# Editing an antibody Fv against Carboxydothermus glutaredoxin

The target was glutaredoxin from Carboxydothermus.

Target sequence: MAKIELFSTPTCPYCRLVRNFLQEKGLNFTDYDITKDLDAFERMFKTTGYTTVPTLIINDKEVIIGLDEERILKAVNES

Starting Fv, with the heavy chain (HC) and light chain (LC) each numbered sequentially: VH: DVKLQESGGGLVQPGGSLKLSCAASGFTFSKSMMSWVRQTPEKRLEWVAYIGSSGKLTYYPDTVKGRFTISRDNAKNTLYLQMNSLKEDTAMYYCARNYINEYYGSILDVWGAGTTVTVSS VL: DIQMTQSPSSLSASLGGKVTITCKASQDIYKYLAWYQHKPGKGPRLLIHYSSYLQPGIPSRFSGSGSGRDYSFSISNLEPEDIATYYCLQQRPGFTFGGGTKLEIK

Backbone model:
């Protein structure tokens, strides 16, 4: 089972698209709101170098910016 | 109204030090990330420092790493840039807010008018 | 490091005309590109973000487009207030600006 972390905001439309995609594929994920969870934001920035949402970290190594369905599925299948 | 005002620029000799300040108003400073960006005499813009909202996370490009220190005082709504071992650092220095845009995250949305630093013998 | 190549470095155009400025990234920046207007004595002003979205309060005669590595910025119906230097900015690890384009109106 792949570990999926989503860094997002409540108002981000592309974050909603990523959530919907993960849910439609039956993938479990942890959803961090970077506007309220400063520790999550710092970990996202420290790990990835990005300050943009949505950002995914899959299995503590694959970093995906935005909605990239092919890369997400590939990373999940390589777990 | 969101406002940023830099101060502390001036003439300094090579090898010298200078500390810039940026006063912020019109927004919740403690919830915003901040950056310093400079414009060289050749009119190029260069990012020189980034600081997270709590002050715990900072980033610098290699050109200034080890010489510049970004810091903030959230109680005073003030951003700082400590510049040491000055050399090819003559520029107009701007502070800028890294605002979290609801669509895609951080963006430099508001800048101050800048303060001039001149490094000259 | 991501390099941004902005072209041209300077422009001269007539009032009411249209100009186009380009920025090319050394690698895909996924539309995380902004355009700024900079006038002497003032801080840069954000015009366009995420390649094509106008910042609130910016006139619709400013536009942006592009994806991948190739991005364009245009000003239609040029006005005297548009005299400025324009910069693109990408936001991947670090922040990289284009070299700037100085616009003059003849």
């Amino acid at each position: 089972m792949a570990k999926i972390e989503l860094f997002s905001t409540p108002t981000c439309p592309y974050c909603r698209l990523v959530r919907n995609f993960l849910q439609e594929k039956g993938l479990n994920f942890t959803d961090y709101d970077i506007t309220k969870d400063l520790d999550a934001f710092e970990r996202m920035f420290k790990t990835t170098g990005y300050t943009t949402v949505p950002t995914l970290i899959i299995n503590d190594k694959e970093v995906i910016i935005g909605l990239d369905e092919e890369r997400i599925l590939k990373a999940v299948n390589e777990s | 109204d969101v406002k940023l005002q830099e101060s502390g620029g001036g003439l300094v000799q090579p090898g010298g030090s200078l500390k810039l300040s940026c006063a912020a108003s019109g927004f919740t400073f403690s919830k915003s990330m901040m950056s310093w960006v400079r414009q060289t005499p050749e009119k190029r813009l260069e990012w020189v420092a980034y600081i997270g909202s709590s002050g715990k996370l900072t980033y610098y490009p290699d050109t200034v790493k080890g010489r510049f220190t970004i810091s903030r005082d959230n109680a005073k709504n003030t951003l700082y840039l400590q510049m040491n071992s000055l050399k090819e650092d003559t520029a107009m220095y701007y502070c800028a807010r890294n605002y979290i845009n609801e669509y895609y995250g951080s963006i430099l949305d508001v800048w101050g008018a800048g303060t001039t630093v001149t490094v000259s013998s | 490091d991501i390099q941004m190549t902005q072209s041209p470095s300077s422009l001269s155009a007539s009032l009411g005309g249209k100009v186009t400025i380009t920025c090319k990234a050394s690698q895909d920046i996924y539309k995380y590109l902004a355009w700024y207007q900079h006038k002497p004595g003032k801080g840069p002003r954000l015009l366009i973000h995420y390649s094509s979205y106008l910042q609130p309060g910016i006139p619709s005669r400013f536009s942006g487009s592009g994806s991948g590595r190739d991005y364009s910025f245009s000003i239609s119906n040029l006005e005297p207030e548009d005299i400025a230097t324009y910069y693109c900015l990408q936001q991947r690890p670090g922040f990289t600006f284009g070299g700037g384009t100085k616009l003059e109106i003849k």

All structures and binding changes were computed, and none was measured in the lab.

## Design 1: HC I100D and LC Y53D

With HC I100D and LC Y53D, the variant underperformed the starting Fv in predicted binding. The edits put negative charges in place of an aliphatic side chain in CDR-H3 and an aromatic one in CDR-L2. Neither Fv docked convincingly, so contacts offered no explanation. The starting Fv remained the current lead.

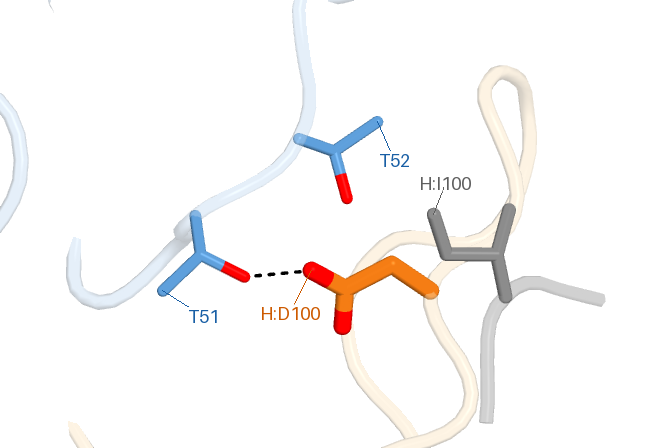
HC I100D near target T51 and T52, with the old binder overlaid on the new pose (old side chain gray, new orange, target blue). The close-ups each come from a single predicted structure, whose polar contacts are dashed; the text follows the consensus of the predictions, so the two can differ.

## Design 2: HC I100Y and E102Y

HC I100Y and E102Y, placed in the current lead, shifted predicted binding unfavorably. The pair added aromatic bulk to CDR-H3 and removed a charge, but the pose stayed uncertain and the cause unknown. Both edits were dropped.

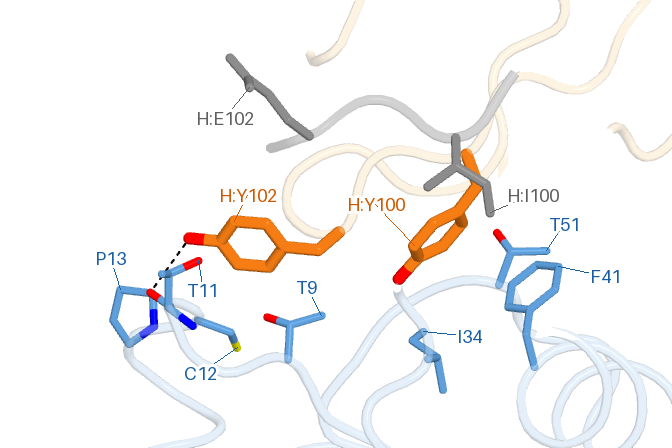
HC I100Y and E102Y near target T9, T11, I34 and F41, with the old binder overlaid on the new pose.

## Design 3: HC G105Q and LC P93V

The variant with HC G105Q and LC P93V was predicted to bind more weakly than the current lead. Replacing glycine restricts a backbone and replacing proline frees it, so CDR-H3 and CDR-L3 could both have changed shape. No reliable pose emerged to test this, and neither edit was kept.

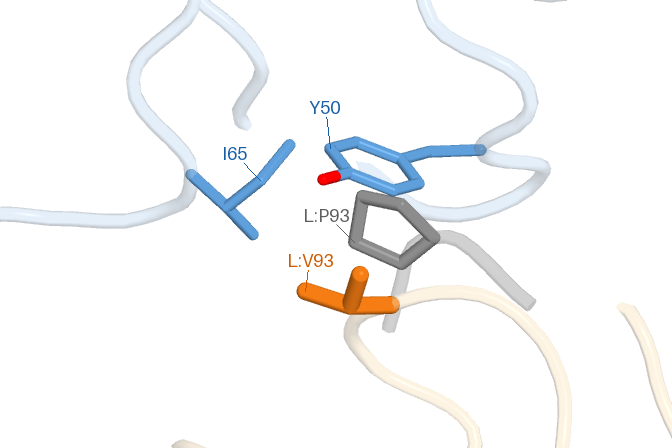
LC P93V near target Y50 and I65, with the old binder overlaid on the new pose.

## Design 4: HC Y50P and G105R

For HC Y50P with G105R, the computed binding outlook was likely negative. CDR-H2 traded an aromatic ring for proline, and CDR-H3 gained a long, positive side chain. Placement on the target was again too uncertain to interpret, and the pair was discarded.

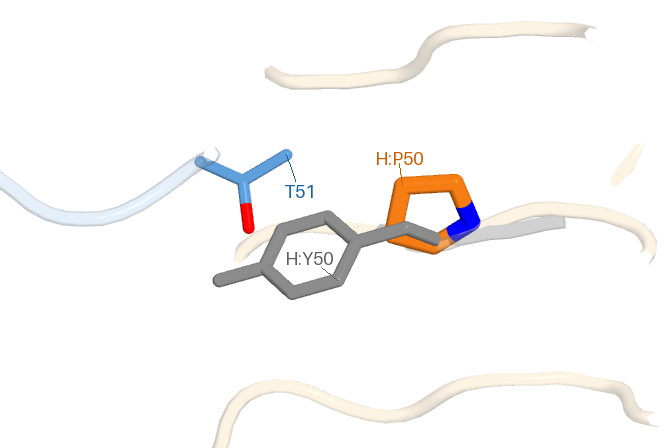
HC Y50P near target T51, with the old binder overlaid on the new pose.

## Design 5: HC K56N and Y103N

With HC K56N and Y103N introduced, predicted affinity held roughly steady. HC N103 in CDR-H3 hydrogen-bonded to target T11, while HC N56 in CDR-H2 found no consistent partner. The current lead had no dependable contacts for comparison, and it stayed in place.

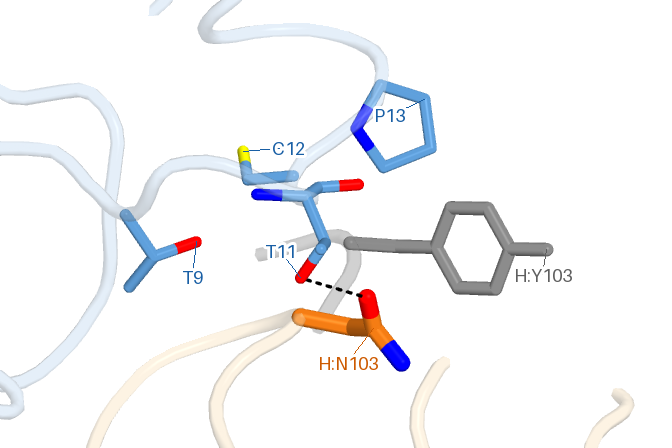
HC Y103N beside target T9, T11, C12 and P13.

## Design 6: LC G94Y

LC G94Y was predicted to improve binding relative to the current lead. Where the glycine version had no settled pose, LC Y94 in CDR-L3 packed against target F45 and G49 and formed a main-chain hydrogen bond with G49. The ring plausibly supplied a broad surface to cover the helix residue F45, with room left by the neighboring loop glycine. This design became the current lead.

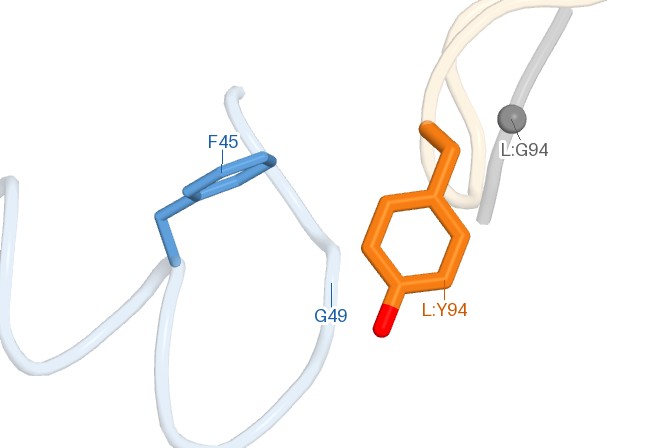
LC G94Y beside target F45 and G49.

## Design 7: HC E102D

The HC E102D variant paralleled the current lead in predicted binding. Both glutamate and aspartate hydrogen-bonded through their backbone to the target loop residues T9 and T11, which probably explained why a shorter side chain mattered little. HC E102 was retained.

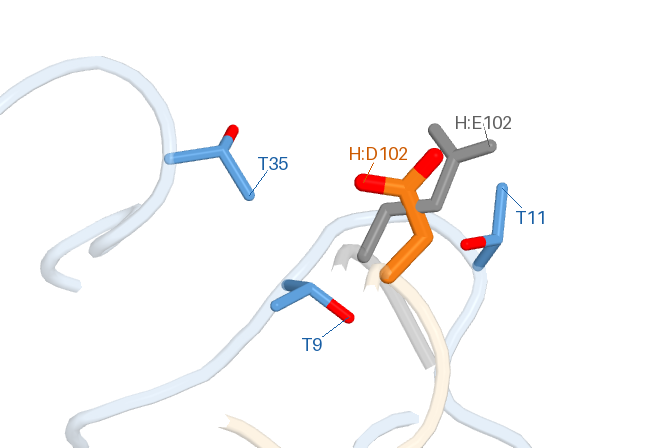
HC E102D near target T9, T11 and T35.

## Design 8: HC S106L and LC R92L

Adding HC S106L and LC R92L shifted modelled binding favorably. In CDR-H3, HC L106 kept the serine's packing against target F41 and T51 and its main-chain bond with T51. In CDR-L3, LC L92 kept the arginine's contacts with target Y50 and I65 and also reached T52. Elsewhere, HC M33 left target F41, and HC S53 lost its backbone bond to target E42.

Leucine may have suited these largely nonpolar surfaces better than a hydroxyl or a charge, though neither edit was tested alone. Both entered the current lead.

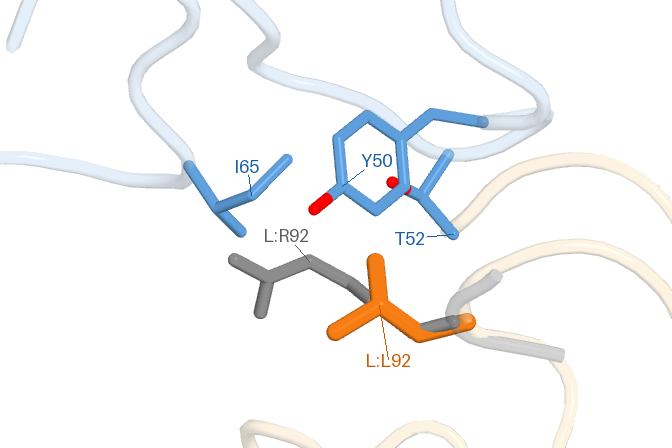
LC R92L beside target Y50, T52 and I65.

## Design 9: HC L106F

Against the current lead, HC L106F was predicted to bind far more weakly. The leucine had rested on target F41 and T51 and bonded to the T51 backbone, but with phenylalanine the Fv no longer docked reliably. Since serine and leucine had both fitted, the rigid ring was probably too large for the space. HC L106 stayed.

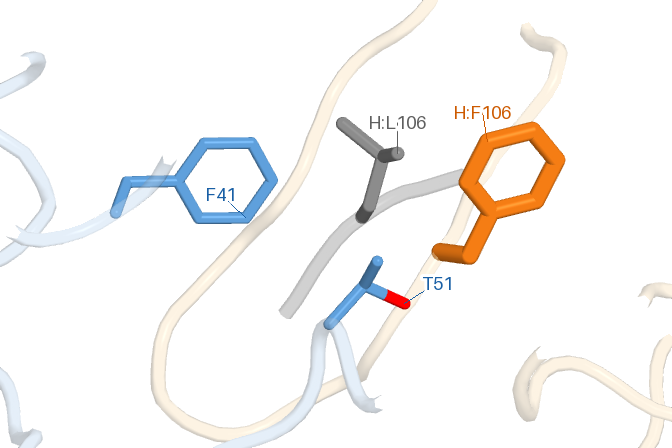
HC L106F near target F41 and T51, with the variant overlaid on the earlier design's pose.

## Design 10: HC L57Y and LC P93S

The computed outlook for HC L57Y with LC P93S was likely positive. In CDR-H2, HC L57 had touched E42 and K46 on the target helix, and tyrosine extended this to R43. LC P93 had packed against target G49 and Y50, whereas serine kept Y50 and hydrogen-bonded to the G49 backbone.

HC M33 now met target F41 and E42, and HC S53 regained its bond to E42. LC Y30 and L92 lost target I65 and T52, respectively. Wider helix coverage, the new bond at G49, or both could have helped. The pair was carried forward.

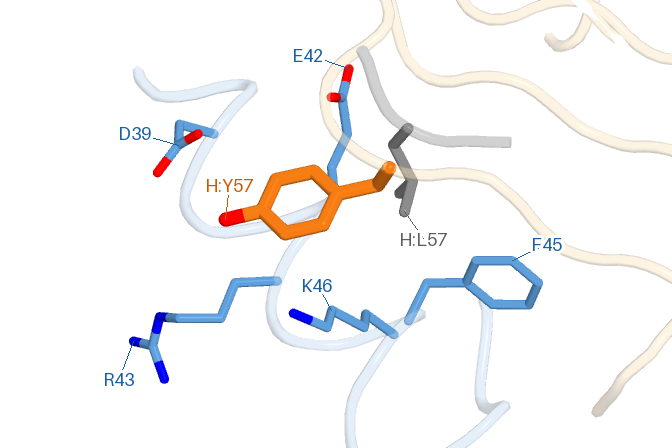
HC L57Y beside target E42, R43, F45 and K46.

## Design 11: HC Y57F and Y103L

With HC Y57F and Y103L introduced, predicted affinity rose. Without the hydroxyl, HC F57 kept target E42 and K46 but exchanged R43 for F45, a natural partner for a nonpolar ring. HC Y103 had packed against target T11, while leucine only grazed T11, C12, P13 and V53.

The LC Y30 and L92 contacts lost in design 10 returned, and the HC M33 and S53 contacts gained there fell away. This design became the current lead.

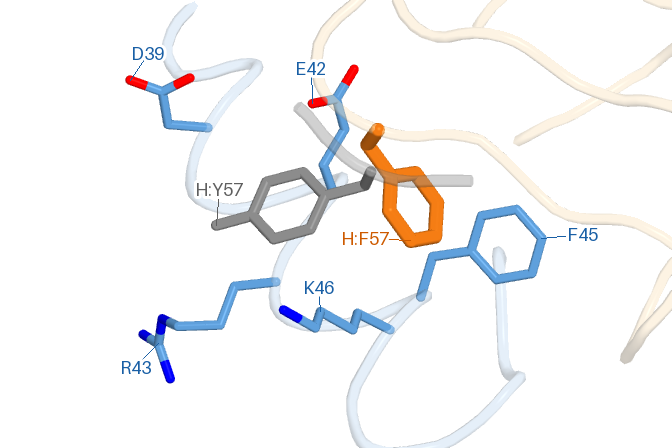
HC Y57F beside target E42, R43, F45 and K46.

## Design 12: HC L103Y

The reversion HC L103Y left predicted binding essentially unchanged. Tyrosine again packed against target T11 in place of leucine's glancing contacts. Because HC F57 was still present, this pointed to Y57F as the main source of the gain in design 11. The current lead kept HC L103.

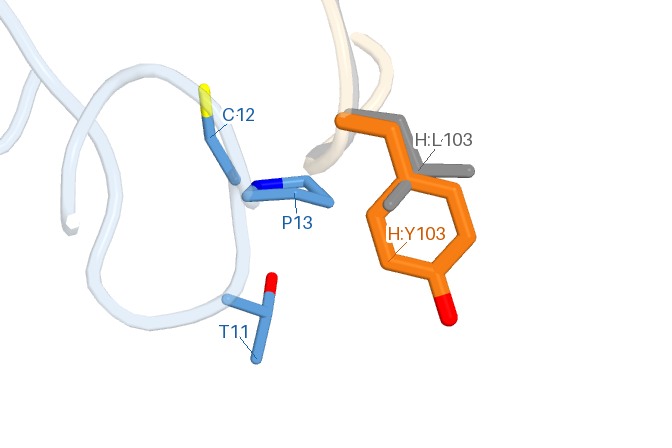
HC L103Y beside target T11, C12 and P13.

## Design 13: HC G52A and LC Y30R

The variant with HC G52A and LC Y30R matched the current lead in predicted binding. The added methyl in CDR-H2 turned a faint contact with target E42 into packing. In CDR-L1, arginine lay against the target strand residue I65 as tyrosine had, presumably using its aliphatic stem. LC L92 lost I65 and a backbone bond to target T51, so gains and losses may have cancelled. Neither edit was kept.

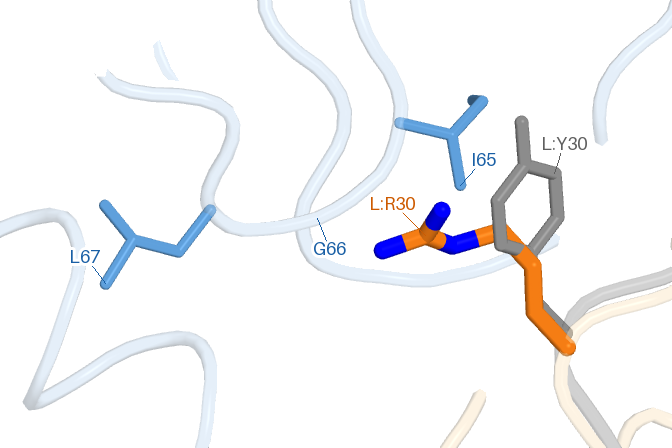
LC Y30R near target I65, G66 and L67.

## Design 14: HC F57Y and LC Y32N

HC F57Y and LC Y32N together moved predicted binding in the unfavorable direction. HC Y57 again contacted target R43 instead of F45. In CDR-L1, LC Y32 had packed against target T52 and bonded to the V53 backbone, but the shorter asparagine only hydrogen-bonded to T52.

HC Y59 also lost target F45, and LC S93 lost its bond to target G49, although the HC M33 and S53 contacts returned. Thinner coverage of target F45 fitted the earlier preference for HC F57, but the LC edit could also have contributed. Both were dropped.

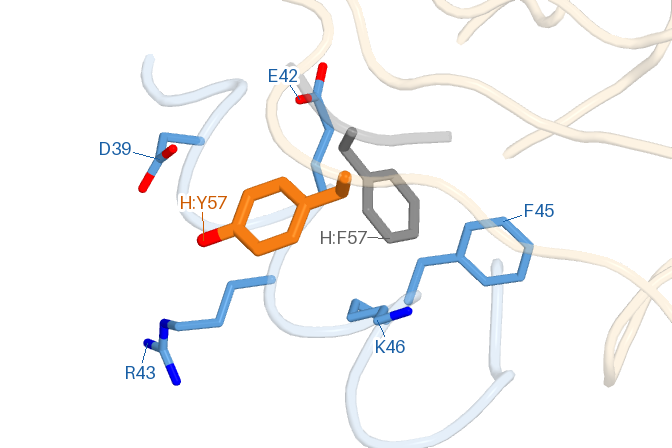
HC F57Y beside target E42, R43, F45 and K46.

## Design 15: HC M33Q

HC M33Q was predicted to bind about as well as the current lead. This CDR-H1 methionine only brushed target L38 and E42, and glutamine brushed L38 alone, suggesting a peripheral position. LC L92 lost a backbone bond to target T51 with no evident cost. HC M33 was retained.

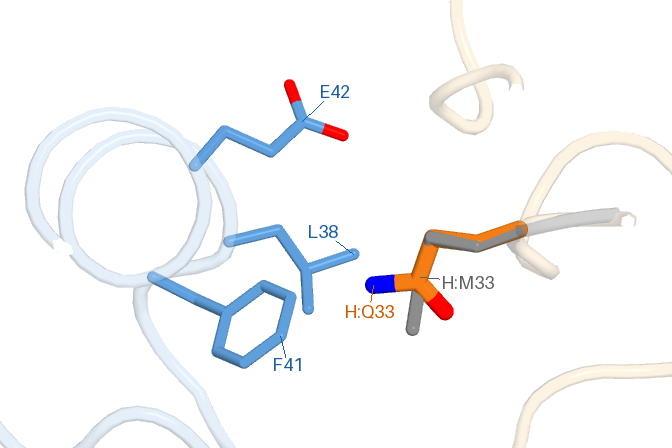
HC M33Q near target L38, F41 and E42.

## Design 16: HC M33Q and L103Y

For HC M33Q combined with L103Y, the computed outlook was likely neutral. HC Q33 skimmed target L38 and F41 rather than L38 and E42. HC Y103 restored packing on target T11, joined by HC E102, while LC L92 again lost a bond to target T51. The edits did no more together than apart, and the current lead stood.

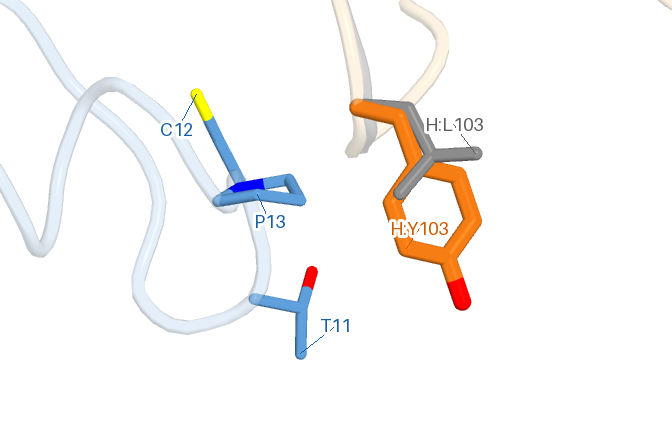
HC L103Y near target T11, C12 and P13.

## Design 17: LC Q91N

With LC Q91N introduced, expected affinity held about level. Either CDR-L3 residue bonded to target T51 through its own backbone, which probably made side-chain length unimportant. LC L92 lost its packing against target T52, and the edit was not adopted.

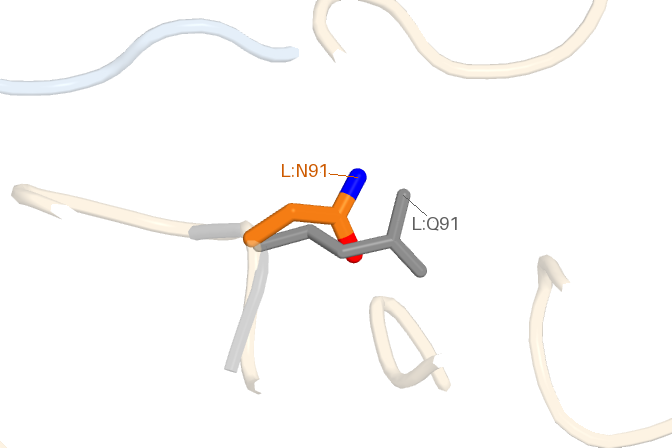
LC Q91N, with no target residue close enough to be drawn.

## The final design

Design 11 was the best overall, with a confidently modelled interface and far better predicted binding than the starting Fv. It carried HC L57F, Y103L and S106L, and LC R92L, P93S and G94Y.

Final sequence: VH: DVKLQESGGGLVQPGGSLKLSCAASGFTFSKSMMSWVRQTPEKRLEWVAYIGSSGKFTYYPDTVKGRFTISRDNAKNTLYLQMNSLKEDTAMYYCARNYINELYGLILDVWGAGTTVTVSS VL: DIQMTQSPSSLSASLGGKVTITCKASQDIYKYLAWYQHKPGKGPRLLIHYSSYLQPGIPSRFSGSGSGRDYSFSISNLEPEDIATYYCLQQLSYFTFGGGTKLEIK

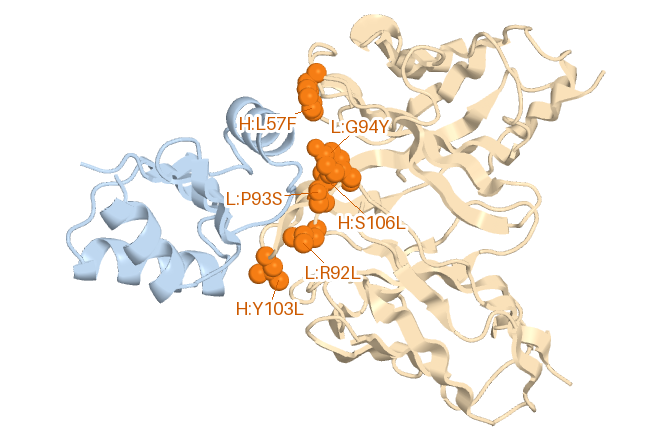
The final complex, with the target pale blue, the binder pale orange and side chains that differ from the start as orange spheres.

## What the predictions favored

The predictions favored aromatic coverage of target F45, supplied by HC W47, Y50, F57 and Y59 and by LC Y94. LC Y94 had the clearest individual support, and phenylalanine appeared preferable to tyrosine at HC 57. Medium-sized aliphatic side chains suited the neighboring surfaces: HC I100 on target I34 and F41, HC L106 on target F41 and T51, and LC L92 on target Y50, T52 and I65.

The target loop from G49 to V53 called for hydrogen bonds, largely involving backbone atoms. The small hydroxyl residue LC S93 bonded to target G49, HC L106 and LC Q91 and L92 to T51, and HC Y104 and LC Y32 to V53.

Similar polar residues were interchangeable at HC 102 and LC 91, and edits at HC 33 and 103 made little difference. The clearest thing to avoid was phenylalanine at HC 106. More tentatively, since the evidence came from paired edits, the predictions disfavored replacing HC I100, Y50 or G105, or shortening LC Y32.